# A nanobody against the flagellar protein FliS

Target, FliS from Cellvibrionaceae: MGVQQTQAAVSMAKAGDDISPHQVISLLLEGALERIHQAKRSLENSDQENFDLLVLKTIGILNGLRASLNFEQGGEIATNLDALYDYVAAQLQTAPDEDKLVEASALLSQVKSGWDGIAPSAN

Starting nanobody (VHH): QVQLVESGGGLVQAGGSLRLSCAASGSTLIPFVMGWYRQAPGKQRELVAAITTRGITLYADSVKGRFTLSRDNAKNTVYLQMNSLKPEDTAVYYCNVDIVFEYWGQGTQVTVSS

This is the structural model for those sequences.
Amino acid sequence: MGVQQTQAAVSMAKAGDDISPHQVISLLLEGALERIHQAKRSLENSDQENFDLLVLKTIGILNGLRASLNFEQGGEIATNLDALYDYVAAQLQTAPDEDKLVEASALLSQVKSGWDGIAPSAN
Amino acid sequence: QVQLVESGGGLVQAGGSLRLSCAASGSTLIPFVMGWYRQAPGKQRELVAAITTRGITLYADSVKGRFTLSRDNAKNTVYLQMNSLKPEDTAVYYCNVDIVFEYWGQGTQVTVSS
């Protein structure tokens, strides 16, 4: 379902459309959530290799989200987001299981909902 | 636009070694995950190894202990050192990077003769 839409978005972006910083963060949050969902399915299917890969990719995206934070402008909000991303990454690095994936999904969904609700007209 | 430049493939005798490299360019963002997949004739493409910006690695069971993945974040380049090569390692090896989107290299042939 999302694979076809993601490929279309990539094609449009490669055709010269710039992706705003706000959209980059929204896409990274979406990407992390999708990989968590797929990791839960891999766990249900006893596909350990794919599970490990999806967890690794999720941690990679969290590292990218942390690297994108603007502490100068964001103040306490940026600090709280950094701590949240660090917490989720640490949970997924240490014996990840379904409960940790469910928690990670819930936390990141809340961040994405708040992020997507911000008007992106200013840089 | 993102470009991947792969190198290091070729023909090698069983027991030998090869080193693959893949450099990503054209993006201001550092790739969050870089790695290698391979596809042998008649088989599905499979993960070989992947690495994060902080050096967290994952290897396929079939290559553990023989292959070592590393990356140079300043050059956005990933290296796969392949030792103790077997004929079963013969495949096209594809560089794969995750930035905002996933990108694939054109592939480089590795052939291990007995």
């Amino acid at each position: 379902m999302g694979v076809q839409q993601t490929q279309a978005a990539v094609s449009m972006a490669k055709a010269g459309d710039d992706i705003s910083p706000h959209q980059v963060i929204s896409l990274l949050l979406e990407g992390a959530l999708e990989r968590i969902h797929q990791a839960k399915r891999s766990l249900e299917n006893s596909d350990q290799e794919n599970f490990d890969l999806l967890v690794l990719k999720t941690i990679g995206i969290l590292n990218g989200l942390r690297a994108s934070l603007n502490f100068e402008q964001g103040g306490e909000i940026a600090t709280n987001l950094d701590a949240l991303y660090d917490y989720v990454a640490a949970q997924l690095q240490t014996a990840p299981d379904e409960d940790k994936l469910v928690e990670a999904s819930a936390l990141l969904s809340q961040v994405k909902s708040g992020w997507d609700g911000i008007a992106p007209s200013a840089n | 636009q993102v470009q991947l430049v792969e190198s290091g493939g070729g023909l090698v005798q069983a027991g030998g070694s090869l080193r693959l490299s893949c450099a990503a360019s054209g993006s201001t963002l550092i790739p969050f995950v870089m790695g290698w997949y391979r596809q042998a004739p008649g088989k599905q493409r499979e993960l070989v190894a992947a690495i994060t910006t902080r050096g967290i690695t994952l290897y396929a069971d079939s290559v553990k202990g023989r292959f070592t993945l590393s990356r140079d974040n300043a050059k956005n380049t990933v290296y796969l050192q392949m030792n103790s090569l077997k004929p079963e390692d013969t495949a096209v090896y594809y560089c794969n990077v995750d930035i905002v989107f996933e990108y694939w290299g054109q592939g480089t042939q590795v052939t291990v003769s007995s």

The site is mostly helical. It offers a nonpolar surface (target L27, L28, L53, L56, G60 and G64), charged side chains (R35, D52 and K57) and a loop that includes A13 and I19. The nanobody meets it with all three CDRs and part of its framework. Residues are numbered sequentially along each chain, without an antibody numbering scheme.

All structures and binding effects here are computed predictions, not experimental findings. Each mutant is made from, and compared with, the running best, initially the starting nanobody.

## R54->N/L58->F

This CDR2 mutant comes out behind in the prediction. Originally, binder R54 lies against target N63, close to the like-charged R66, while binder L58 rests on target D52 and L53. The mutant cannot be placed reliably, so its contacts are unknown. Phenylalanine may be too bulky here, but neither change is tested alone.

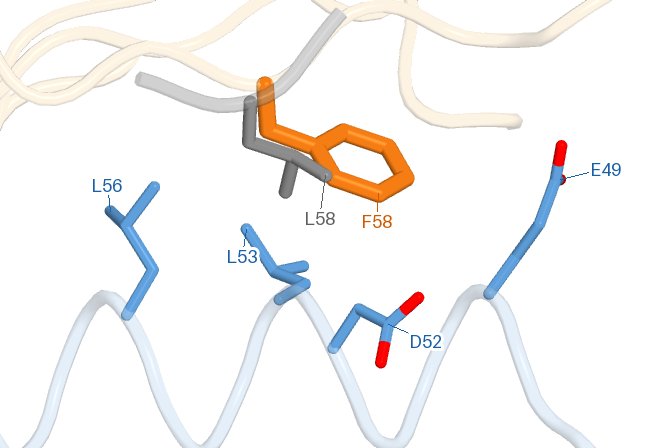
Binder L58->F near target E49, D52, L53 and L56, with the old side chain gray, the new one orange and target residues blue. Dashes in these pictures mark polar contacts in a single prediction; the text follows the consensus of the predictions, so the two can differ.

## R54->H/L58->F

By the model, this pair is far less likely to bind, and again no dependable binding geometry emerges. Histidine and asparagine at binder position 54 both fare poorly alongside F58, which casts suspicion on the shared phenylalanine without proving it responsible.

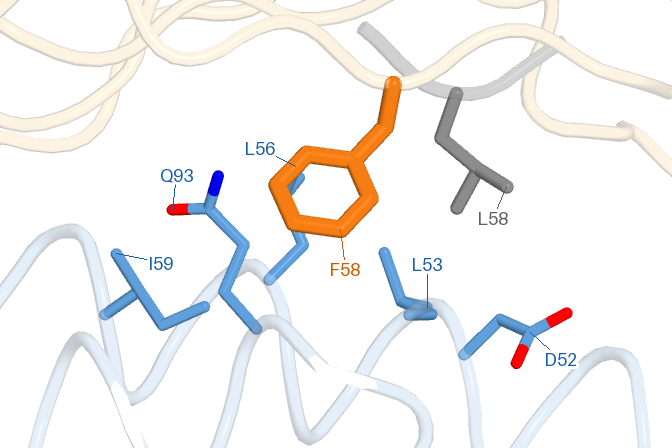
Binder L58->F near target D52, L53, L56, I59 and Q93.

## E102->Q/Y103->W

The prediction is essentially unchanged, and the starting design stays. In CDR3, neutral glutamine gives up E102's salt bridge with target K57 and only grazes that lysine. Neither aromatic residue at binder position 103 engages the target consistently, and binder F101 loses target I19. The salt bridge seems dispensable in this setting.

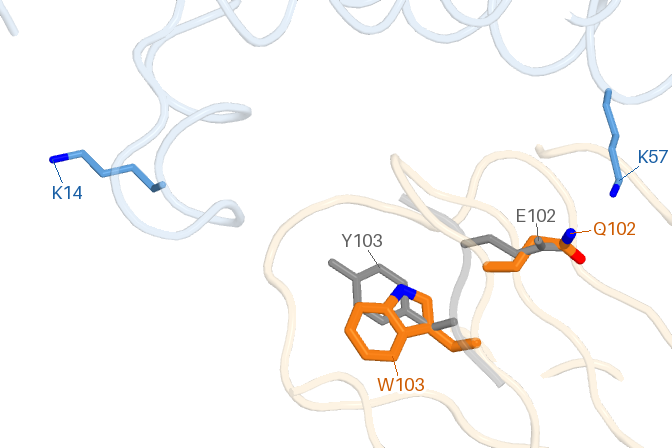
Binder E102->Q/Y103->W with target K14 and K57.

## T52->S/N96->T

This mutant falls behind in the prediction. Serine lacks the methyl group of CDR2's T52 and keeps little of its contact with target L56. In CDR3, T96 loses the faint contact N96 made with target K57. The nanobody shifts, bringing its V33 against target L56, which apparently does not make up for the losses.

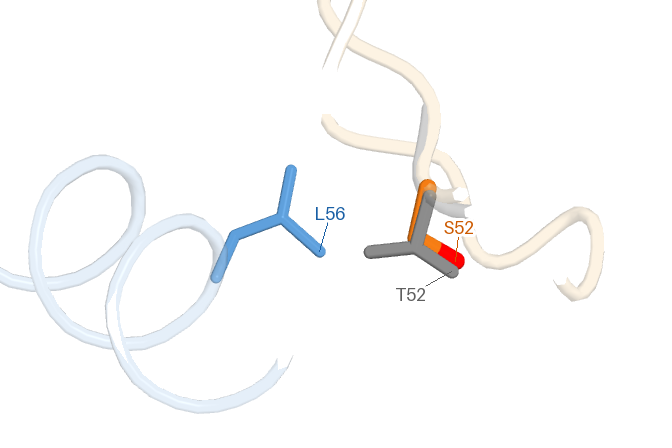
Binder T52->S beside target L56.

## L58->H/D98->E

The model rates this pair less likely to bind. Binder H58 still meets target D52 and L53, and E98 in CDR3 keeps the salt bridges to target R35 and K57 while lying more closely along the lysine. Binder V33 gains target L56 and binder V100 gains target V24, but binder I56 loses target L56. These exchanges do not clearly explain the decline.

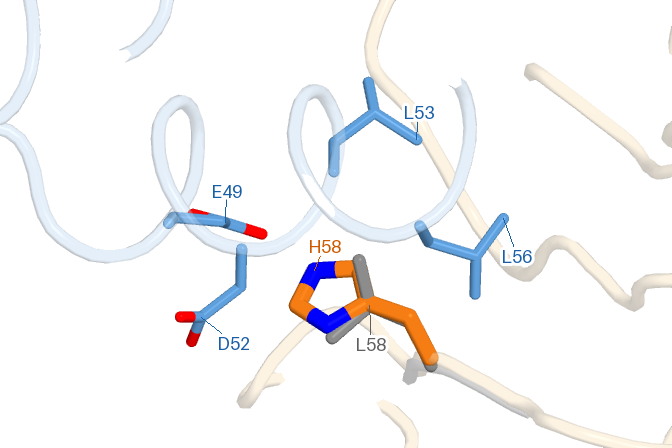
Binder L58->H near target E49, D52, L53 and L56.

## R54->N/F101->N

This mutant comes out ahead in the prediction and becomes the running best. Binder N54 forms a hydrogen bond with target N63 and removes a positive charge from beside target R66. In CDR3, N101 gives up phenylalanine's contacts with target A13 and I19. Relief of repulsion is a plausible source of the gain, though the changes are not separated. That N54 is tolerated here also points to F58 as the earlier difficulty.

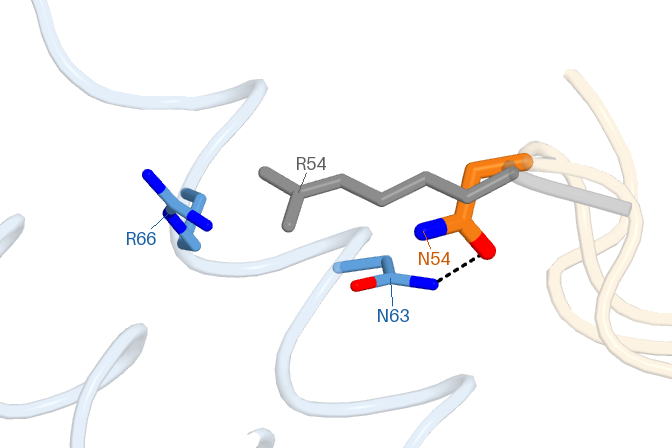
Binder R54->N with target N63 and R66.

## T52->I/N101->Y

Predicted binding improves again, and both changes are carried forward. Where binder T52 touched only target L56, isoleucine spreads across L56, I59 and G60. Glycine leaves an open patch of helix that a larger nonpolar side chain can cover. Binder Y101 restores contact with target I19. The added packing seems to outweigh the loss of binder N54's hydrogen bond, although either change could supply the benefit.

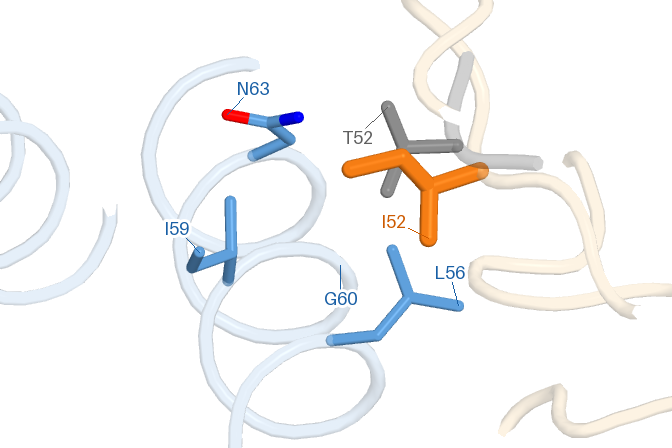
Binder T52->I with target L56, I59, G60 and N63.

## L58->I/Y101->F

The prediction puts this mutant behind the running best. Binder I58 keeps target D52 and L53 and adds L56, while binder F101 keeps target I19 and adds L27. Broader contact therefore does not account for the result. Altered branching at position 58 or the missing hydroxyl at 101 may matter.

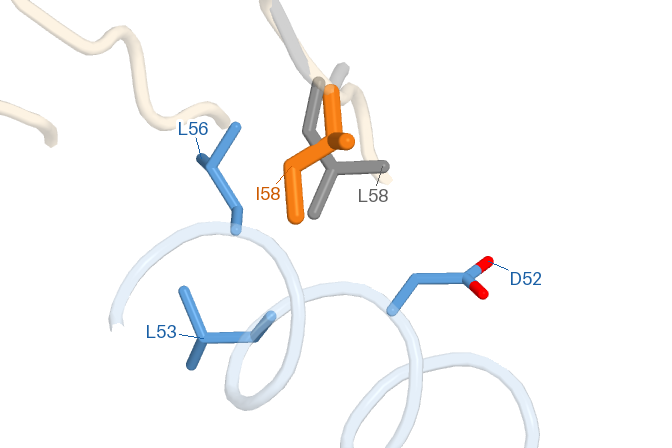
Binder L58->I with target D52, L53 and L56.

## I52->T/Y101->R

Binding becomes less likely, by the model. Binder T52 withdraws from target I59 and G60, and R101 only brushes target I19 and L27, a nonpolar patch poorly suited to a charge. Binder I56 loses target L56 as binder V33 gains it. Binder N54's hydrogen bond to target N63 returns, but seems a poor trade for the lost packing.

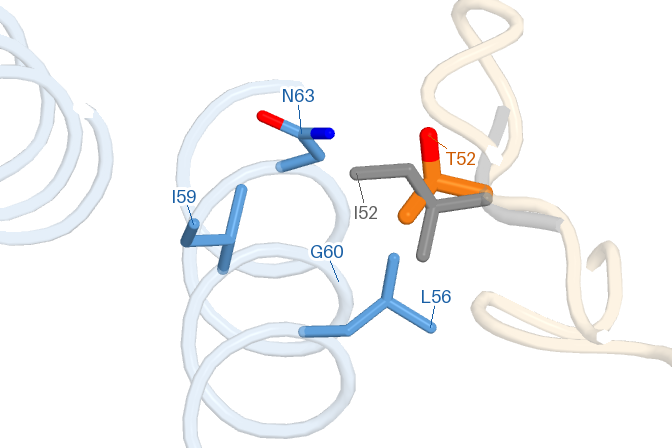
Binder I52->T with target L56, I59, G60 and N63.

## L58->V

This single change leaves the prediction about level, and L58 is retained. Binder V58 keeps target D52 and exchanges L53 for L56. Binder D61 gains a backbone hydrogen bond to target E49, at the price of bringing like charges together. Position 58 appears to accept a smaller aliphatic side chain.

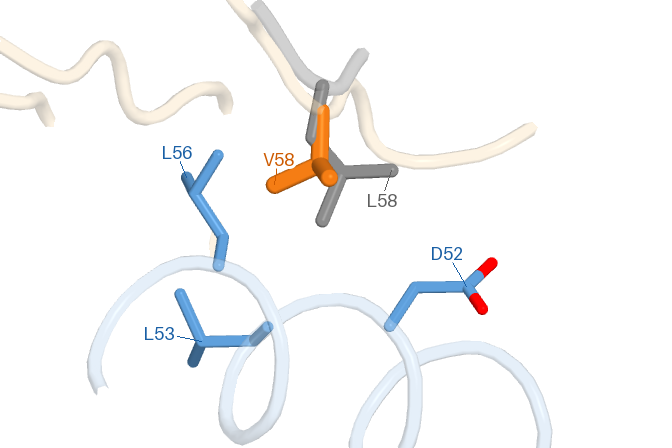
Binder L58->V with target D52, L53 and L56.

## S27->A/L58->P

This mutant comes out far behind in the prediction, with no trustworthy placement on the target. Binder S27, in CDR1, had only skimmed target A15, whereas L58 lay against target D52 and L53. Proline is the likelier culprit, since it removes a backbone NH and could distort the strand that carries it.

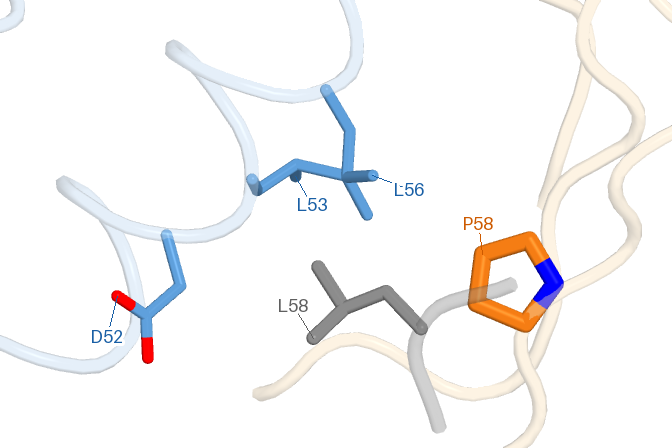
Binder L58->P near target D52, L53 and L56.

## I52->K

With this change alone, the nanobody is far less likely to bind, by the model, and its position on the target becomes uncertain. Binder I52 covered target L56, I59 and G60. Lysine would presumably bury a positive charge on that surface, which offers no acidic partner.

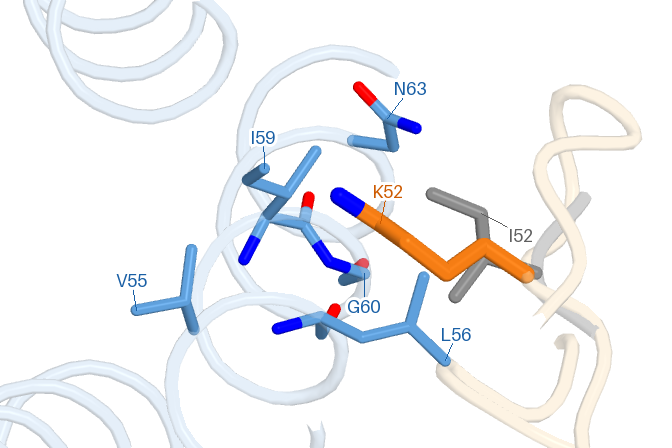
Binder I52->K laid onto the earlier design's pose, with target V55, L56, I59, G60 and N63.

## D98->L

The mutant comes out ahead in the prediction and takes over as the running best. Binder D98 formed salt bridges with target R35 and K57. Leucine instead nestles against both and reaches target I61, while binder E102 adds a salt bridge to R35. Arginine and lysine have hydrocarbon stems, so the likely explanation is that leucine covers these while glutamate serves the charged tips, sparing the cost of stripping water from an aspartate.

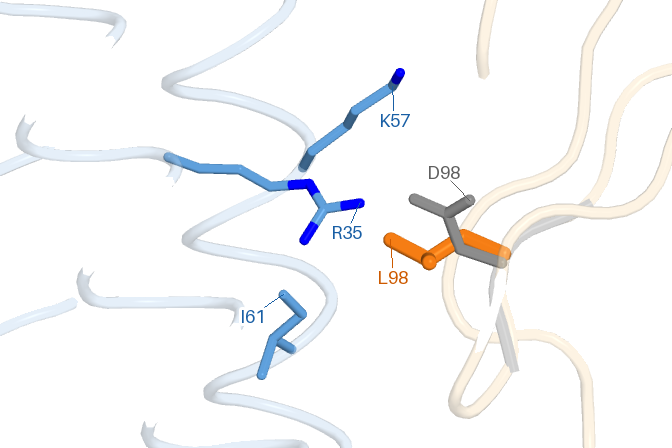
Binder D98->L with target R35, K57 and I61.

## L98->Q/Y101->W

Predicted binding declines. Binder Q98 forms a hydrogen bond with target R35 but loses leucine's fit against R35, K57 and I61. Binder W101 meets target L27 instead of I19, which binder V100 picks up. The result agrees with a nonpolar preference at position 98, though tryptophan may share the blame.

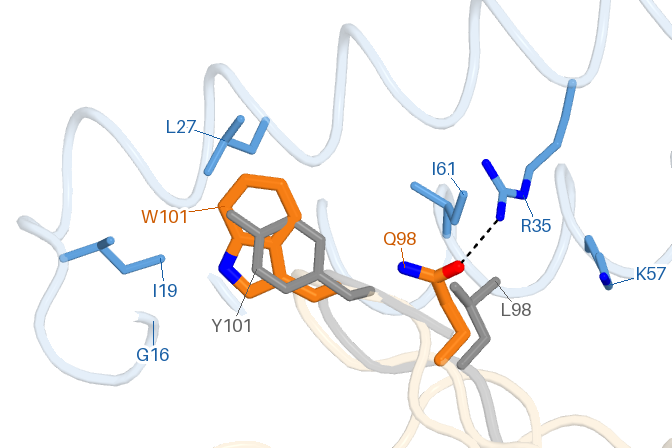
Binder L98->Q/Y101->W with target G16, I19, L27, R35, K57 and I61.

## I51->A/Y101->L

The model places this pair behind the running best. Binder position 51, in CDR2, has only marginal contact with target L56 before and after. Binder L101 touches target A13 instead of I19, and binder I56 loses target L56. Losing the tyrosine may cost packing, and the smaller alanine may support CDR2 less well.

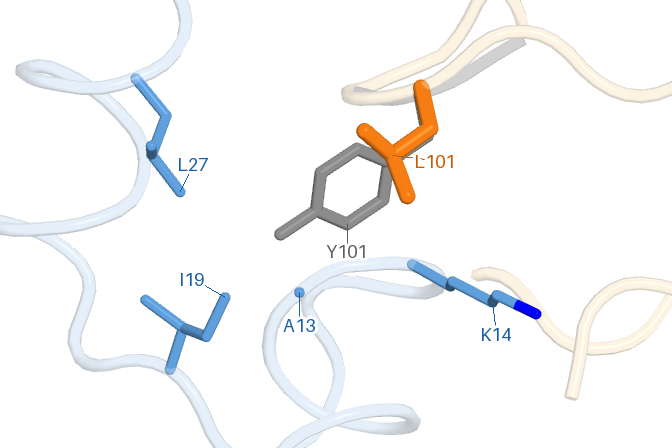
Binder Y101->L with target A13, K14, I19 and L27.

## L29->F/I52->V

Neither design pulls ahead in the prediction, so the running best stands. In CDR1, L29 lay against target M12 and A15, whereas phenylalanine meets A13, K14, A15 and V24. Binder V52 keeps target L56 but loses I59 and G60, and binder I56 loses target L56. A gain in CDR1 may offset a loss in CDR2, or both may be minor.

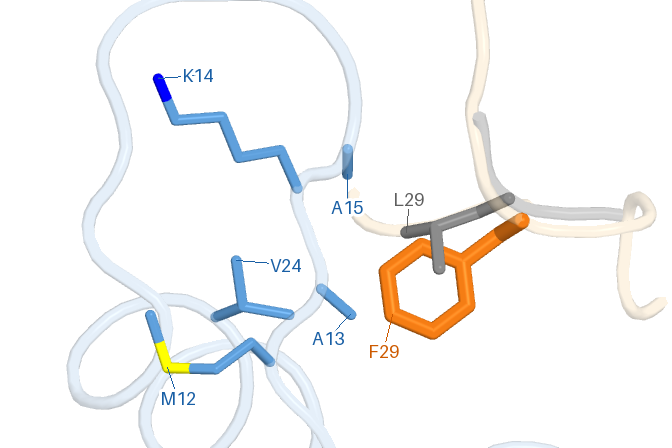
Binder L29->F with target M12, A13, K14, A15 and V24.

## T28->W/A50->W

This mutant is far less likely to bind, by the model, and yields no credible arrangement of the complex. Binder T28, in CDR1, just reached target K14, and A50, in CDR2, just reached target L53 and L56. Light contact need not mean spare room: either tryptophan could clash, particularly the one facing the helix.

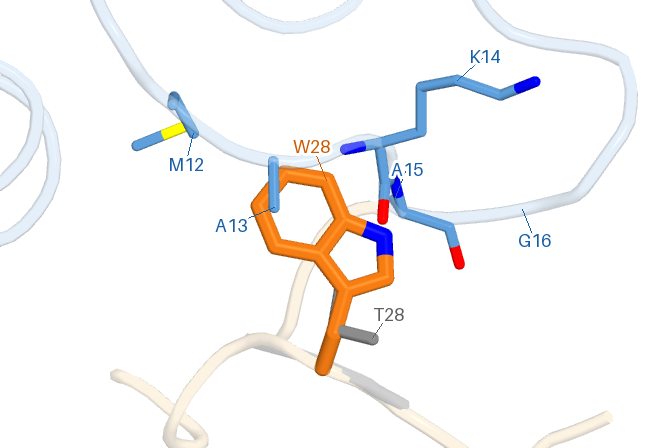
Binder T28->W laid onto the earlier design's pose, with target M12, A13, K14, A15 and G16.

## A50->G/I56->L

The prediction hardly moves, and neither change is kept. Binder G50 loses alanine's faint contact with target L53 but still grazes target L56. At binder position 56, leucine rests against target L56 as isoleucine did, so similar nonpolar shapes seem to serve equally well.

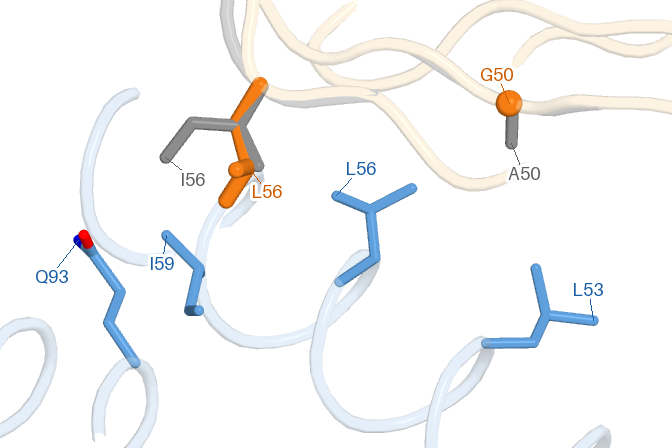
Binder A50->G/I56->L with target L53, L56, I59 and Q93.

## The resulting design

The best design overall carries T52->I/R54->N/D98->L/F101->Y. It comes out far ahead of the starting nanobody in the prediction, and its interface is modelled with confidence.

Final nanobody: QVQLVESGGGLVQAGGSLRLSCAASGSTLIPFVMGWYRQAPGKQRELVAAIITNGITLYADSVKGRFTLSRDNAKNTVYLQMNSLKPEDTAVYYCNVLIVYEYWGQGTQVTVSS

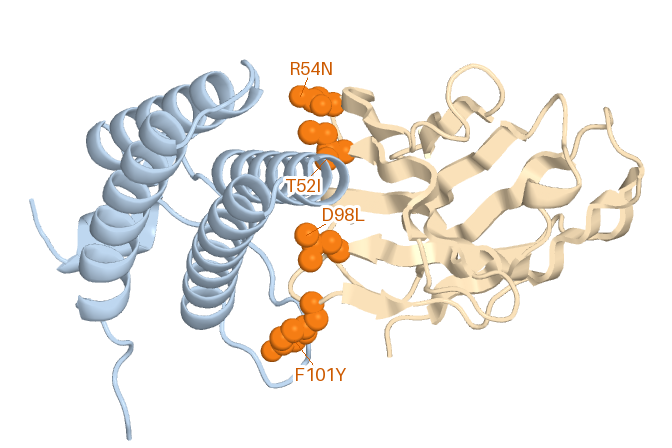
The whole final complex, with the target pale blue, the binder pale orange and side chains that differ from the start as orange spheres.

## What the target wants from a binder

The predictions favor close nonpolar coverage of the helical surface. Binder position 52 suits isoleucine over target L56, I59 and G60, and position 98 suits leucine against target R35, K57 and I61, with binder E102 nearby to pair with the charges. Aliphatic residues at binder positions 56 and 58 cover target L56, D52 and L53. Tyrosine at 101, against target I19, and neutral asparagine at 54, near target R66, are also favored, though both are judged only alongside other changes.

The rest of the modelled interface is largely untested. Binder F32 covers target L28, G60 and G64, binder Y37 and L47 meet target L53, and binder L29, V33 and V100 contact target M12 and A15, K57 and L27, respectively.

The predictions argue most directly against lysine at binder position 52, and prefer leucine to aspartate at 98. Paired changes also caution against rings, including proline, at 58 and against tryptophan at 28 or 50. On this target, well-fitted nonpolar contact tends to fare better in the model than an extra hydrogen bond or sheer bulk.